# A Helical Minibinder on the Dimeric dUTPase of Clostridium

The surface in question is a loop between helices on the dimeric dUTPase of Clostridium, a member of the all-alpha MazG superfamily of nucleotide pyrophosphatases. The loop offers an arginine, a histidine and a glutamate close together. Beside it, the ends of neighbouring helices present leucine and isoleucine side chains and some exposed backbone. A binder therefore meets charge in one region and grease in another.

The structures here, and the rankings of binding drawn from them, are computed, not measured. Whether any of these designs binds in reality is unknown.

Target sequence: MNLNKLFDLQRVLNDKLVEGHELDEYVLSQRKALGLHVQIGKLANSTNCFRFWGKKDSIDRKVVLEDYLYSLFFILSIGIDKCYTDITLNPRHSEYCLTDQFLTLYIDINDLVITSSKDHYKTIFDDFLALGLSLGFTEEEIENAYIETMTNLKKIK

Starting binder, 63 residues: DVRDLLRDARSPEELRAALEEAAEFIEEWEAAGGEGTDDPEEIEFMDSLRRLVRLAEESLSFQ

Structure prediction before any mutation:
């Protein structure tokens, strides 16, 4: 995965999204952390990983990928704001079920909110990429889908 | 370490190959009477390996 390319695209989006808006740095940070929490929840919901009721519905892989990309958007955006972009990621296939991986991500995000550090940010990103492997996505697929989606957003603007 | 084959797979083809290696390892371990082990390190290794196998199979099922 070409991480520098993803961060470069996200920088352009970050600059455009705050254009004309004067938000306090702390307020913006808190809003992005909340946005990430919400988006991780949308992703968990589209995987059906925590459903213990009803019939077993099929998963729409396109919807899951879309929710994954919106979560990735917030992760990249936060890394730029914190200046934590100089990191090396080593995602590995997890041995833990999807529900446990999602619960771990919430802990990771809260760790970053409570104690901001490059190590805490790297942990979120590594665990998020490991989740992507568990969902059957490749790094190439994630990279290509992010680039396509964000290029289209730039065009609309 | 057979677990690292699973952990480091980056494509469905690599993951399927790692699953074949893990299946052979588990069969050989069972055939050698591994279920009777009381070695805590061996028990933890096999528990971890079985979890990795199960998650890898789930990952491939999303394809």
């Amino acid at each position: 995965m070409n991480l520098n390319k993803l961060f470069d695209l996200q920088r352009v989006l970050n600059d455009k999204l705050v254009e004309g808006h004067e938000l306090d740095e702390y307020v913006l940070s808190q809003r992005k952390a909340l946005g990430l929490h919400v988006q991780i929840g949308k992703l968990a919901n589209s995987t059906n990983c925590f459903r213990f009721w009803g019939k077993k519905d099929s998963i729409d892989r396109k919807v899951v990928l879309e929710d994954y990309l919106y979560s990735l958007f917030f992760i990249l955006s936060i890394g730029i704001d914190k200046c934590y972009t100089d990191i090396t990621l080593n995602p590995r296939h997890s041995e833990y079920c999807l529900t446990d991986q999602f619960l771990t991500l919430y802990i990771d995000i809260n760790d970053l909110v409570i104690t901001s550090s490059k190590d805490h940010y790297k942990t979120i990103f590594d665990d998020f990429l490991a989740l992507g492997l568990s969902l059957g996505f490749t790094e190439e697929e994630i990279e290509n889908a992010y680039i396509e989606t964000m290029t289209n957003l730039k065009k609309i603007k | 370490d057979v677990r690292d084959l699973l952990r480091d797979a980056r494509s469905p083809e690599e993951l399927r190959a790692a699953l074949e290696e893990a299946a052979e390892f588990i069969e050989e371990w069972e055939a050698a009477g591994g279920e009777g082990t009381d070695d805590p390190e061996e028990i933890e290794f096999m528990d971890s390996l079985r979890r990795l196998v199960r998650l890898a199979e789930e990952s491939l099922s999303f394809q």

The starting binder meets the target with three helices. In and just after helix 1, D4 and D8 form salt bridges with target R92, R7 lies over R92 despite the like charge, and the backbones of R7 and A9 hydrogen-bond to H93. R10 reaches the backbone of P91 and pairs with E139, and L15 on helix 2 covers H93. On helix 3, S48, R51, L52 and L55 gather around E95, while S59, F62 and the terminal Q63 meet the target near L133, I59, L135 and G136. This design is the first current lead.

1. The variant S59N changes a helix 3 serine whose side chain hydrogen-bonds to the backbone of target L133 and rests on S134. The substitution probably impairs binding, and the starting design remains the current lead. The model gives no trustworthy placement for N59, so its new contacts cannot be read. Asparagine is larger than serine, and the space beside S134 may not suit the extra size.

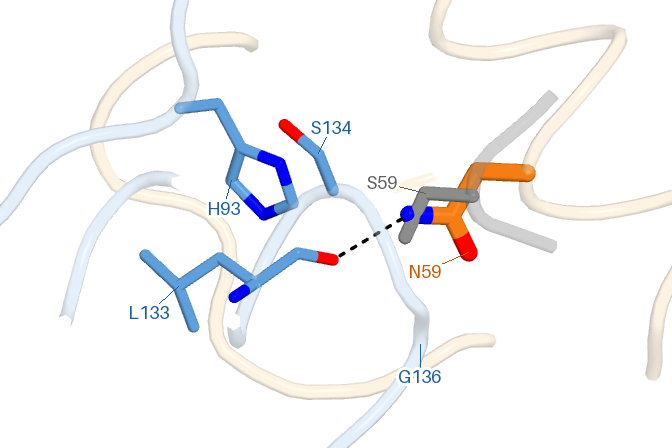
Close-up of S59N, with the old side chain in gray, the new one in orange and target residues H93, L133, S134 and G136 in blue. Here and below, any dashes link polar atoms that lie close in one sampled model; the discussion ignores those that don't recur across predictions.

2. V53I adds one carbon to a helix 3 side chain that has no steady contact with the target. The predicted affinity conferred by V53I exceeds that of the running best, and the variant becomes the current lead. I53 has no steady target contact either, so the interface does not explain the gain. An effect within the binder itself is possible but not shown.

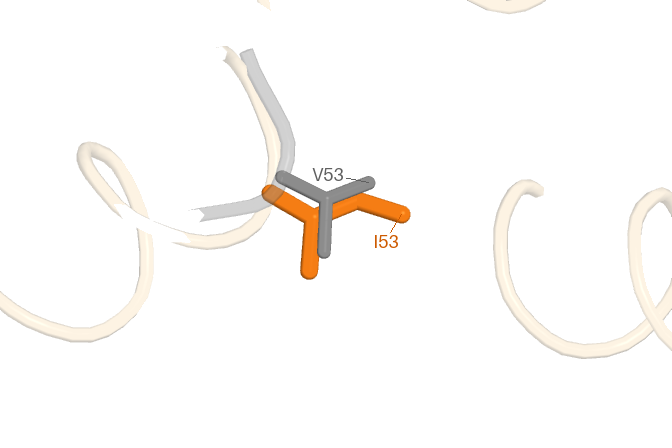
Close-up of V53I, where no target residue is close enough to be drawn.

3. F62L replaces an aromatic residue near the end of helix 3. F62 lies against target I59 and L135, and its backbone hydrogen-bonds to R61. Against the current lead, F62L is predicted to leave the design a poorer binder, so it is not carried forward. L62 keeps the backbone bond and the contact with L135 but loses I59. The smaller leucine probably covers less of this apolar patch in this setting.

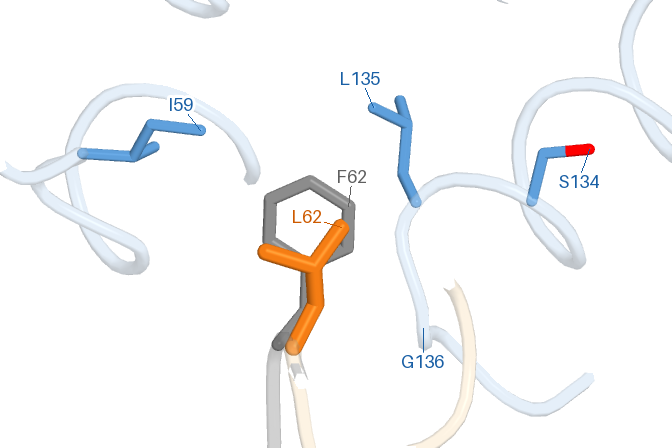
Close-up of F62L beside target residues I59, S134, L135 and G136.

4. L52V + L55H + Q63S alters three residues at once. On helix 3, L52 rests on target E95, and L55 touches E95, Y96 and C97. At the chain end, the Q63 side chain hydrogen-bonds to the backbone of G136. If this trio is engineered into the binder, the target is expected to find it a much looser partner; the lead stands. None of the three new residues is placed reliably. Valine and histidine both give up some of leucine's apolar bulk, which may contribute, but the shares cannot be separated.

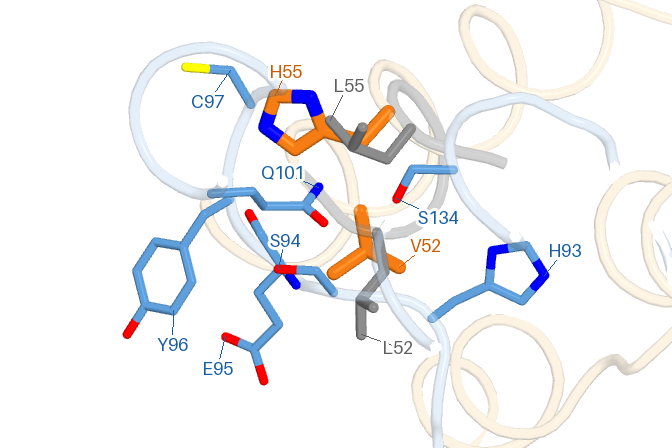
Close-up of L52V and L55H, with target residues H93, S94, E95, Y96, C97, Q101 and S134.

5. E35D + L55A + F62L combines a loop change with two on helix 3. E35 has no steady target contact, L55 touches target E95, Y96 and C97, and F62 covers I59 and L135 while its backbone bonds to R61. The computed verdict on the set is improved binding, and it becomes the current lead. A55 now touches only E95, and L62 covers both I59 and L135 without the bond to R61. Binder P12 reaches G136, while E58 meets C97 and hydrogen-bonds to the backbone of L98; S59 loses its bond to L133. The smaller A55 may make room for E58, though the gain belongs to the set as a whole.

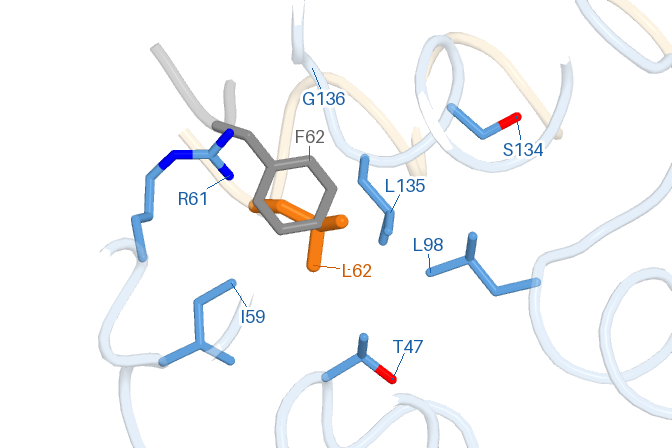
Close-up of F62L from the triple variant, with target residues T47, I59, R61, L98, S134, L135 and G136.

6. L52V now stands alone, trimming the helix 3 leucine that rests on target E95. The substitution probably impairs binding severely, and the lead is unchanged. V52 still touches E95, and R51 and A55 both gain contact with Y96, as Q63 does with G136. Against that, P12 loses G136 and L15 loses H93. Valine's smaller side chain may fill the space less well, but the contacts alone do not account for so large a drop.

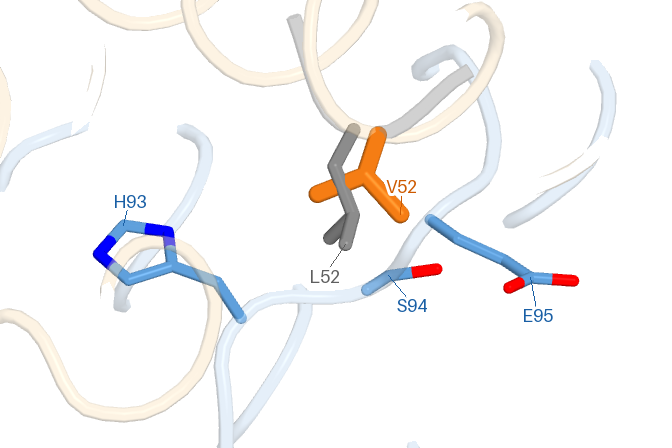
Close-up of L52V beside target residues H93, S94 and E95.

7. A9L enlarges the small residue in the loop after helix 1, whose backbone hydrogen-bonds to target H93. The predicted affinity conferred by A9L trails far behind that of the running best, so A9 stays. The model finds no dependable position for the variant. Leucine is much bulkier than alanine, and that bulk may not fit so close to H93.

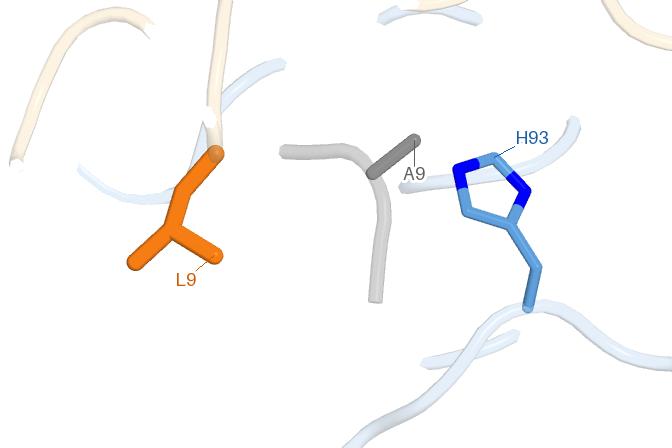
Close-up of A9L laid onto the earlier design's pose, with target residue H93.

8. R7I + R10K + S59T touches both ends of the interface. R7 on helix 1 lies over target R92, a like charge, and shares a backbone bond with H93. R10 in the loop bonds to the backbone of P91, and S59 on helix 3 bonds to the backbone of S134 and rests on it. Against the current lead, the trio is predicted to leave a poorer binder, and it is set aside. I7 and T59 keep the contacts of the residues they replace, but K10 loses P91 and only grazes T138, and P12 loses G136. The missing R10 bond may matter, although no single substitution can be blamed.

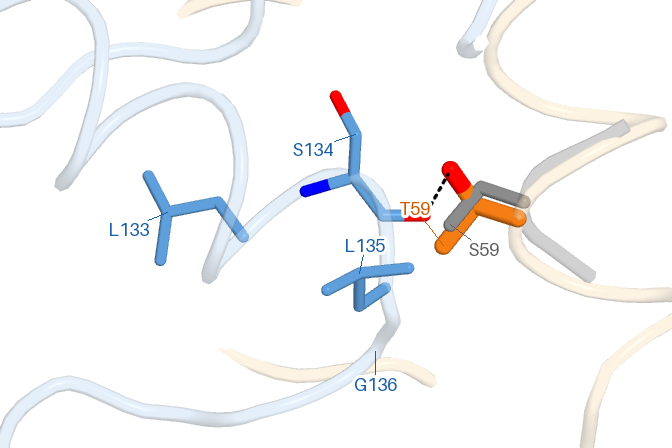
Close-up of S59T from the triple variant, with target residues L133, S134, L135 and G136.

9. L6I + E20A + A56G works mostly away from the target. L6 on helix 1 just brushes target H93, while E20 on helix 2 and A56 on helix 3 have no steady target contact. If the three are engineered into the binder, the target is expected to find it a tighter partner, and they join the current lead. I6 brushes H93 as before, and A20 and G56 still contact nothing steadily. The listed contacts therefore do not explain the gain, nor do they show which substitution supplies it.

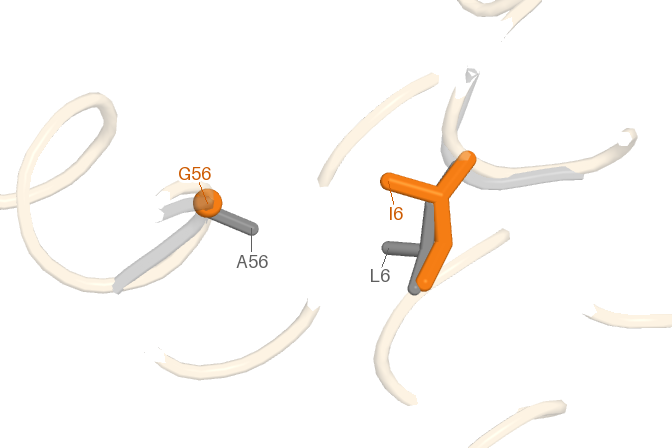
Close-up of L6I and A56G, where no target residue is close enough to be drawn.

10. R10H + S48K + S59Y replaces three polar residues. The side chain of R10 bonds to the backbone of target P91, S48 bonds to E95, and S59 bonds to the backbone of S134 while resting against it. The computed verdict on the trio is strongly reduced binding; the lead holds. No reliable pose emerges to show new contacts. Tyrosine is far larger than serine, which may be one cause among the three.

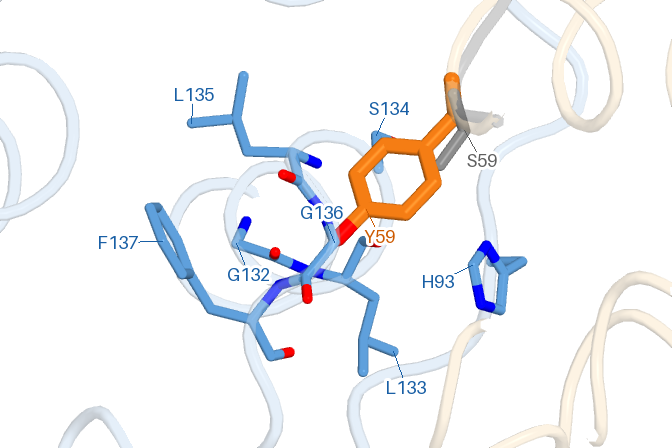
Close-up of S59Y laid onto the earlier design's pose, with target residues H93, G132, L133, S134, L135, G136 and F137.

11. R7N + R51A + A55S changes one residue on helix 1 and two on helix 3. R7 covers target R92 and shares a backbone bond with H93, R51 forms a salt bridge with E95, and A55 touches E95. The trio probably impairs binding severely, and none of it is kept. N7 keeps its contacts, and S55 adds hydrogen bonds to the backbone of S94 and Y96. A51, however, only skims E95, and A9 loses its bond to H93. Uncharged alanine cannot replace the lost salt bridge, a likely though unisolated part of the drop.

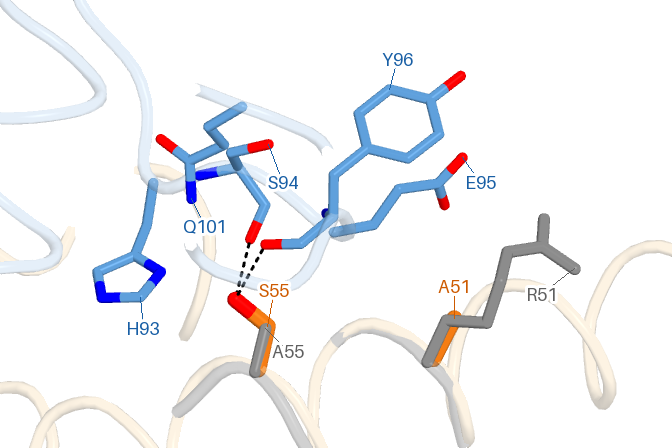
Close-up of R51A and A55S, with target residues H93, S94, E95, Y96 and Q101.

12. R7S + L15N + E58L spans all three helices. R7 lies over target R92 and shares a backbone bond with H93, L15 covers H93, and E58 touches C97 and L98 while its side chain bonds to the backbone of L98. The predicted affinity conferred by the trio trails far behind that of the running best, which is retained. The new residues cannot be placed with confidence. Leucine at 58 has no polar group with which to bond L98, which may be part of the loss.

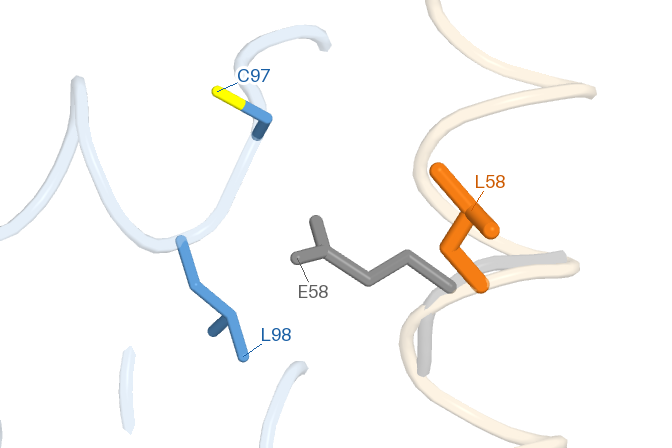
Close-up of E58L laid onto the earlier design's pose, with target residues C97 and L98.

13. R7N + D8E + L52P revisits helix 1 and the helix 3 leucine. R7 covers target R92 and shares a backbone bond with H93, D8 forms a salt bridge with R92, and L52 rests on E95. Against the current lead, this set is predicted to leave a far poorer binder, and it is dropped. Its pose is too uncertain to interpret. D8E preserves the negative charge, so a lost charge at 8 is not the explanation; proline, like valine, offers less apolar bulk than leucine at 52, which may contribute.

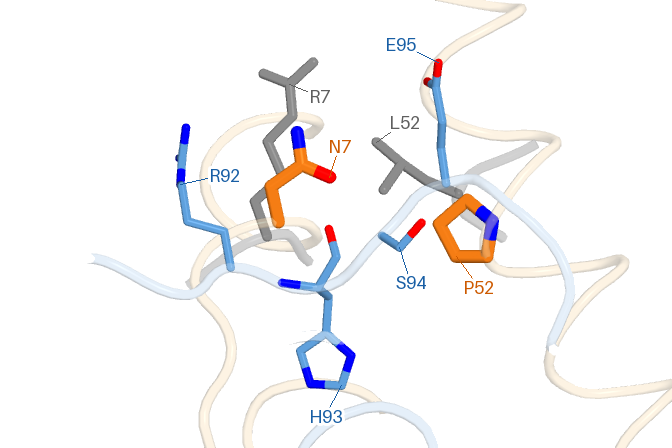
Close-up of R7N and L52P laid onto the earlier design's pose, with target residues R92, H93, S94 and E95.

14. L52K puts a positive charge where the helix 3 leucine rests on target E95. If L52K is engineered into this binder, the target is expected to find it a much looser partner, so L52 remains. K52 does form a salt bridge with E95. Elsewhere, D4 loses R92, A9 loses H93 and S48 loses E95. One new charge pair apparently does not repay the loss of leucine's apolar side chain and these other contacts.

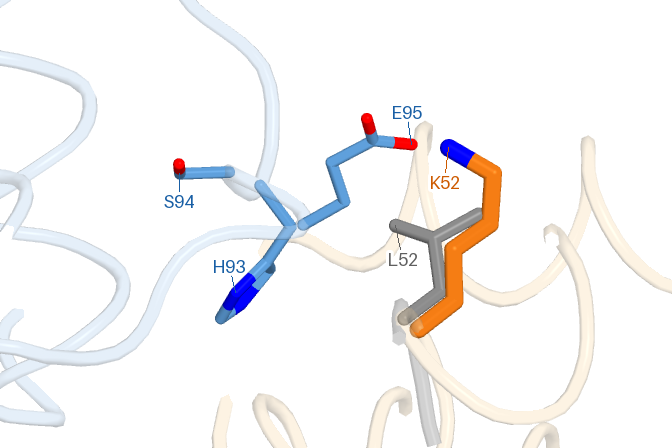
Close-up of L52K beside target residues H93, S94 and E95.

15. S48N + S59I + L62R changes three positions along helix 3. S48 bonds to target E95, S59 bonds to the backbone of S134 and rests on it, and L62 covers I59 and L135. The computed verdict on the trio is strongly reduced binding, and the lead continues unchanged. The model does not resolve where the new side chains go. Placing charged arginine against apolar I59 and L135 is a probable handicap, though its share is unknown.

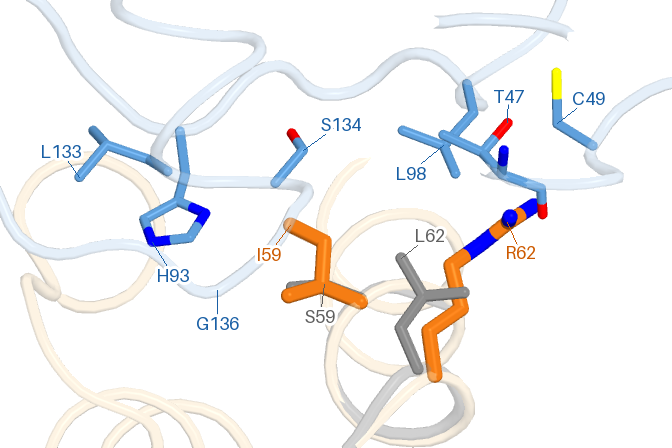
Close-up of S59I and L62R laid onto the earlier design's pose, with target residues T47, C49, H93, L98, L133, S134 and G136.

16. D4E + A9M + L15D affects the R92 and H93 region. D4 on helix 1 forms a salt bridge with target R92, the backbone of A9 in the loop bonds to H93, and L15 on helix 2 covers H93. The trio probably impairs binding severely and is not adopted. Its contacts cannot be read with confidence. Methionine, like the leucine tried earlier at 9, is much larger than alanine, so bulk there may again be a factor.

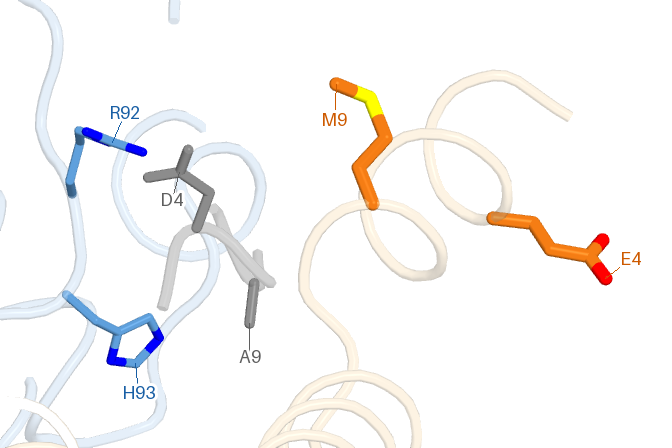
Close-up of D4E and A9M laid onto the earlier design's pose, with target residues R92 and H93.

17. R10N + R51E + E58H alters three charged residues. R10 in the loop bonds to the backbone of target P91. On helix 3, R51 forms a salt bridge with E95, and E58 touches C97 and L98 and bonds to the backbone of L98. The predicted affinity conferred by the trio trails far behind that of the running best, which is kept. No firm pose is available. E51 would set a negative charge near negative E95, a plausible source of repulsion, but the three effects remain tangled.

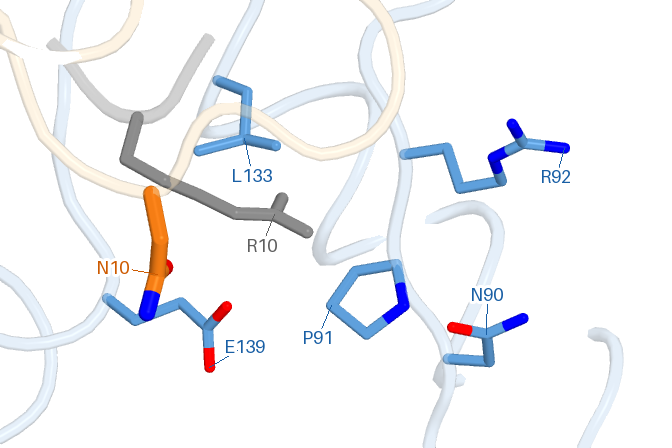
Close-up of R10N from the triple variant, with target residues N90, P91, R92, L133 and E139.

18. A55F places a large aromatic ring where the helix 3 alanine touches target E95. Against the current lead, A55F is predicted to leave a far poorer binder, and A55 stays. F55 touches E95, Y96 and C97; R7 gains a salt bridge with E95, S59 a bond to the backbone of L133, and Q63 contact with G136. E58, however, loses C97 and its bond to L98, and P12 loses G136. The bulky ring may displace these neighbours, so more contact at 55 does not mean a better predicted fit.

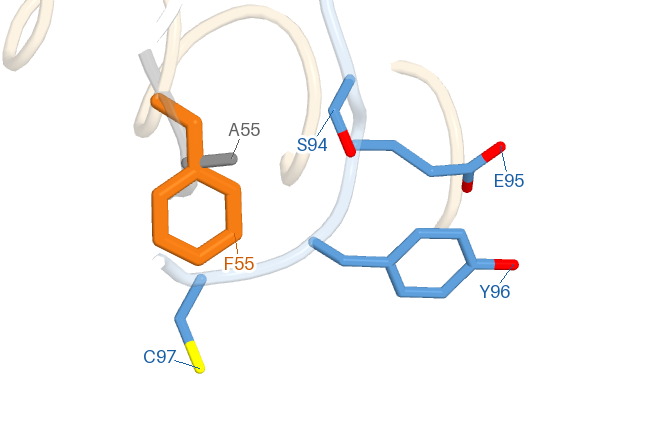
Close-up of A55F, with target residues S94, E95, Y96 and C97.

19. D8L removes the negative charge of a helix 1 residue that forms a salt bridge with target R92. If D8L is engineered into this binder, the target is expected to find it a looser partner, and D8 is retained. L8 only skims R92. An uncharged side chain cannot form the salt bridge, which is the likely reason.

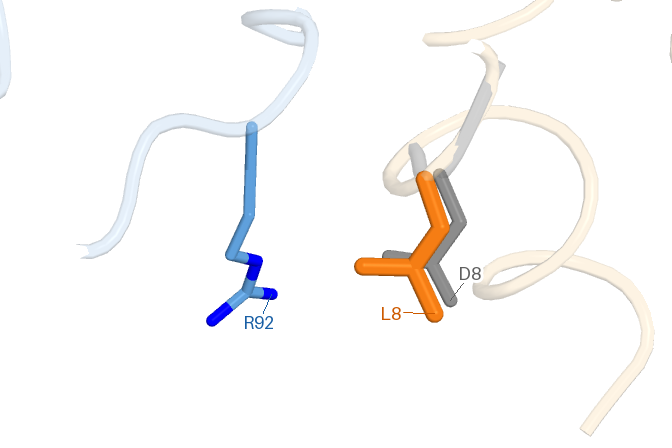
Close-up of D8L beside target residue R92.

The best design overall is the lead formed in the ninth trial. It carries L6I, E20A, E35D, V53I, L55A, A56G and F62L, and is predicted to bind far better than the starting design.

Final binder: DVRDLIRDARSPEELRAALAEAAEFIEEWEAAGGDGTDDPEEIEFMDSLRRLIRAGEESLSLQ

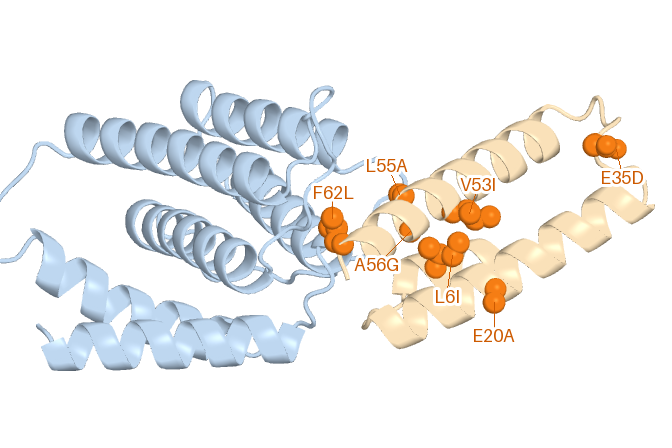
The whole final complex, with the target in pale blue, the binder in pale orange and the side chains that differ from the start as orange spheres.

What this target wants from a binder, as far as the predictions show, is charge matched to its loop and apolar cover beside it. Around R92, they favor acids at binder positions 4 and 8. The evidence is clearest at 8, where leucine alone is worse; glutamate at either position appears only in losing sets. Position 9 favors a small residue: leucine alone is far worse, and methionine fails in company. Arginine at 7 and 10 and leucine at 15 belong to the best design, but their replacements were tried only in groups, so their individual worth is unsettled.

Around E95, the firmest lesson is leucine at 52. Valine and lysine each do far worse alone, even though lysine gains a salt bridge. Arginine at 51 suits the negative charge of E95, and serine at 48 bonds to it, though neither is isolated. Position 55 appears to favor small alanine over bulky phenylalanine, yet serine fails in a group, so small size may not be enough.

Further along helix 3, E58 offers a polar side chain to the backbone of L98, again without an isolated test. Serine at 59 is favored over asparagine, and larger residues there also occur in losing sets. Position 62 calls for an apolar residue against I59 and L135, but the choice depends on its surroundings: leucine loses to phenylalanine when changed alone, yet belongs to the winning set with A55 and D35.

The predictions therefore advise against added bulk at 9 and 55, replacing L52, and removing the acid at 8. They also counsel caution with like charge facing E95 or a charged residue at 62, since both appear only in losing groups. Finally, V53I improves the prediction without touching the target, a reminder that contacts alone do not explain every gain.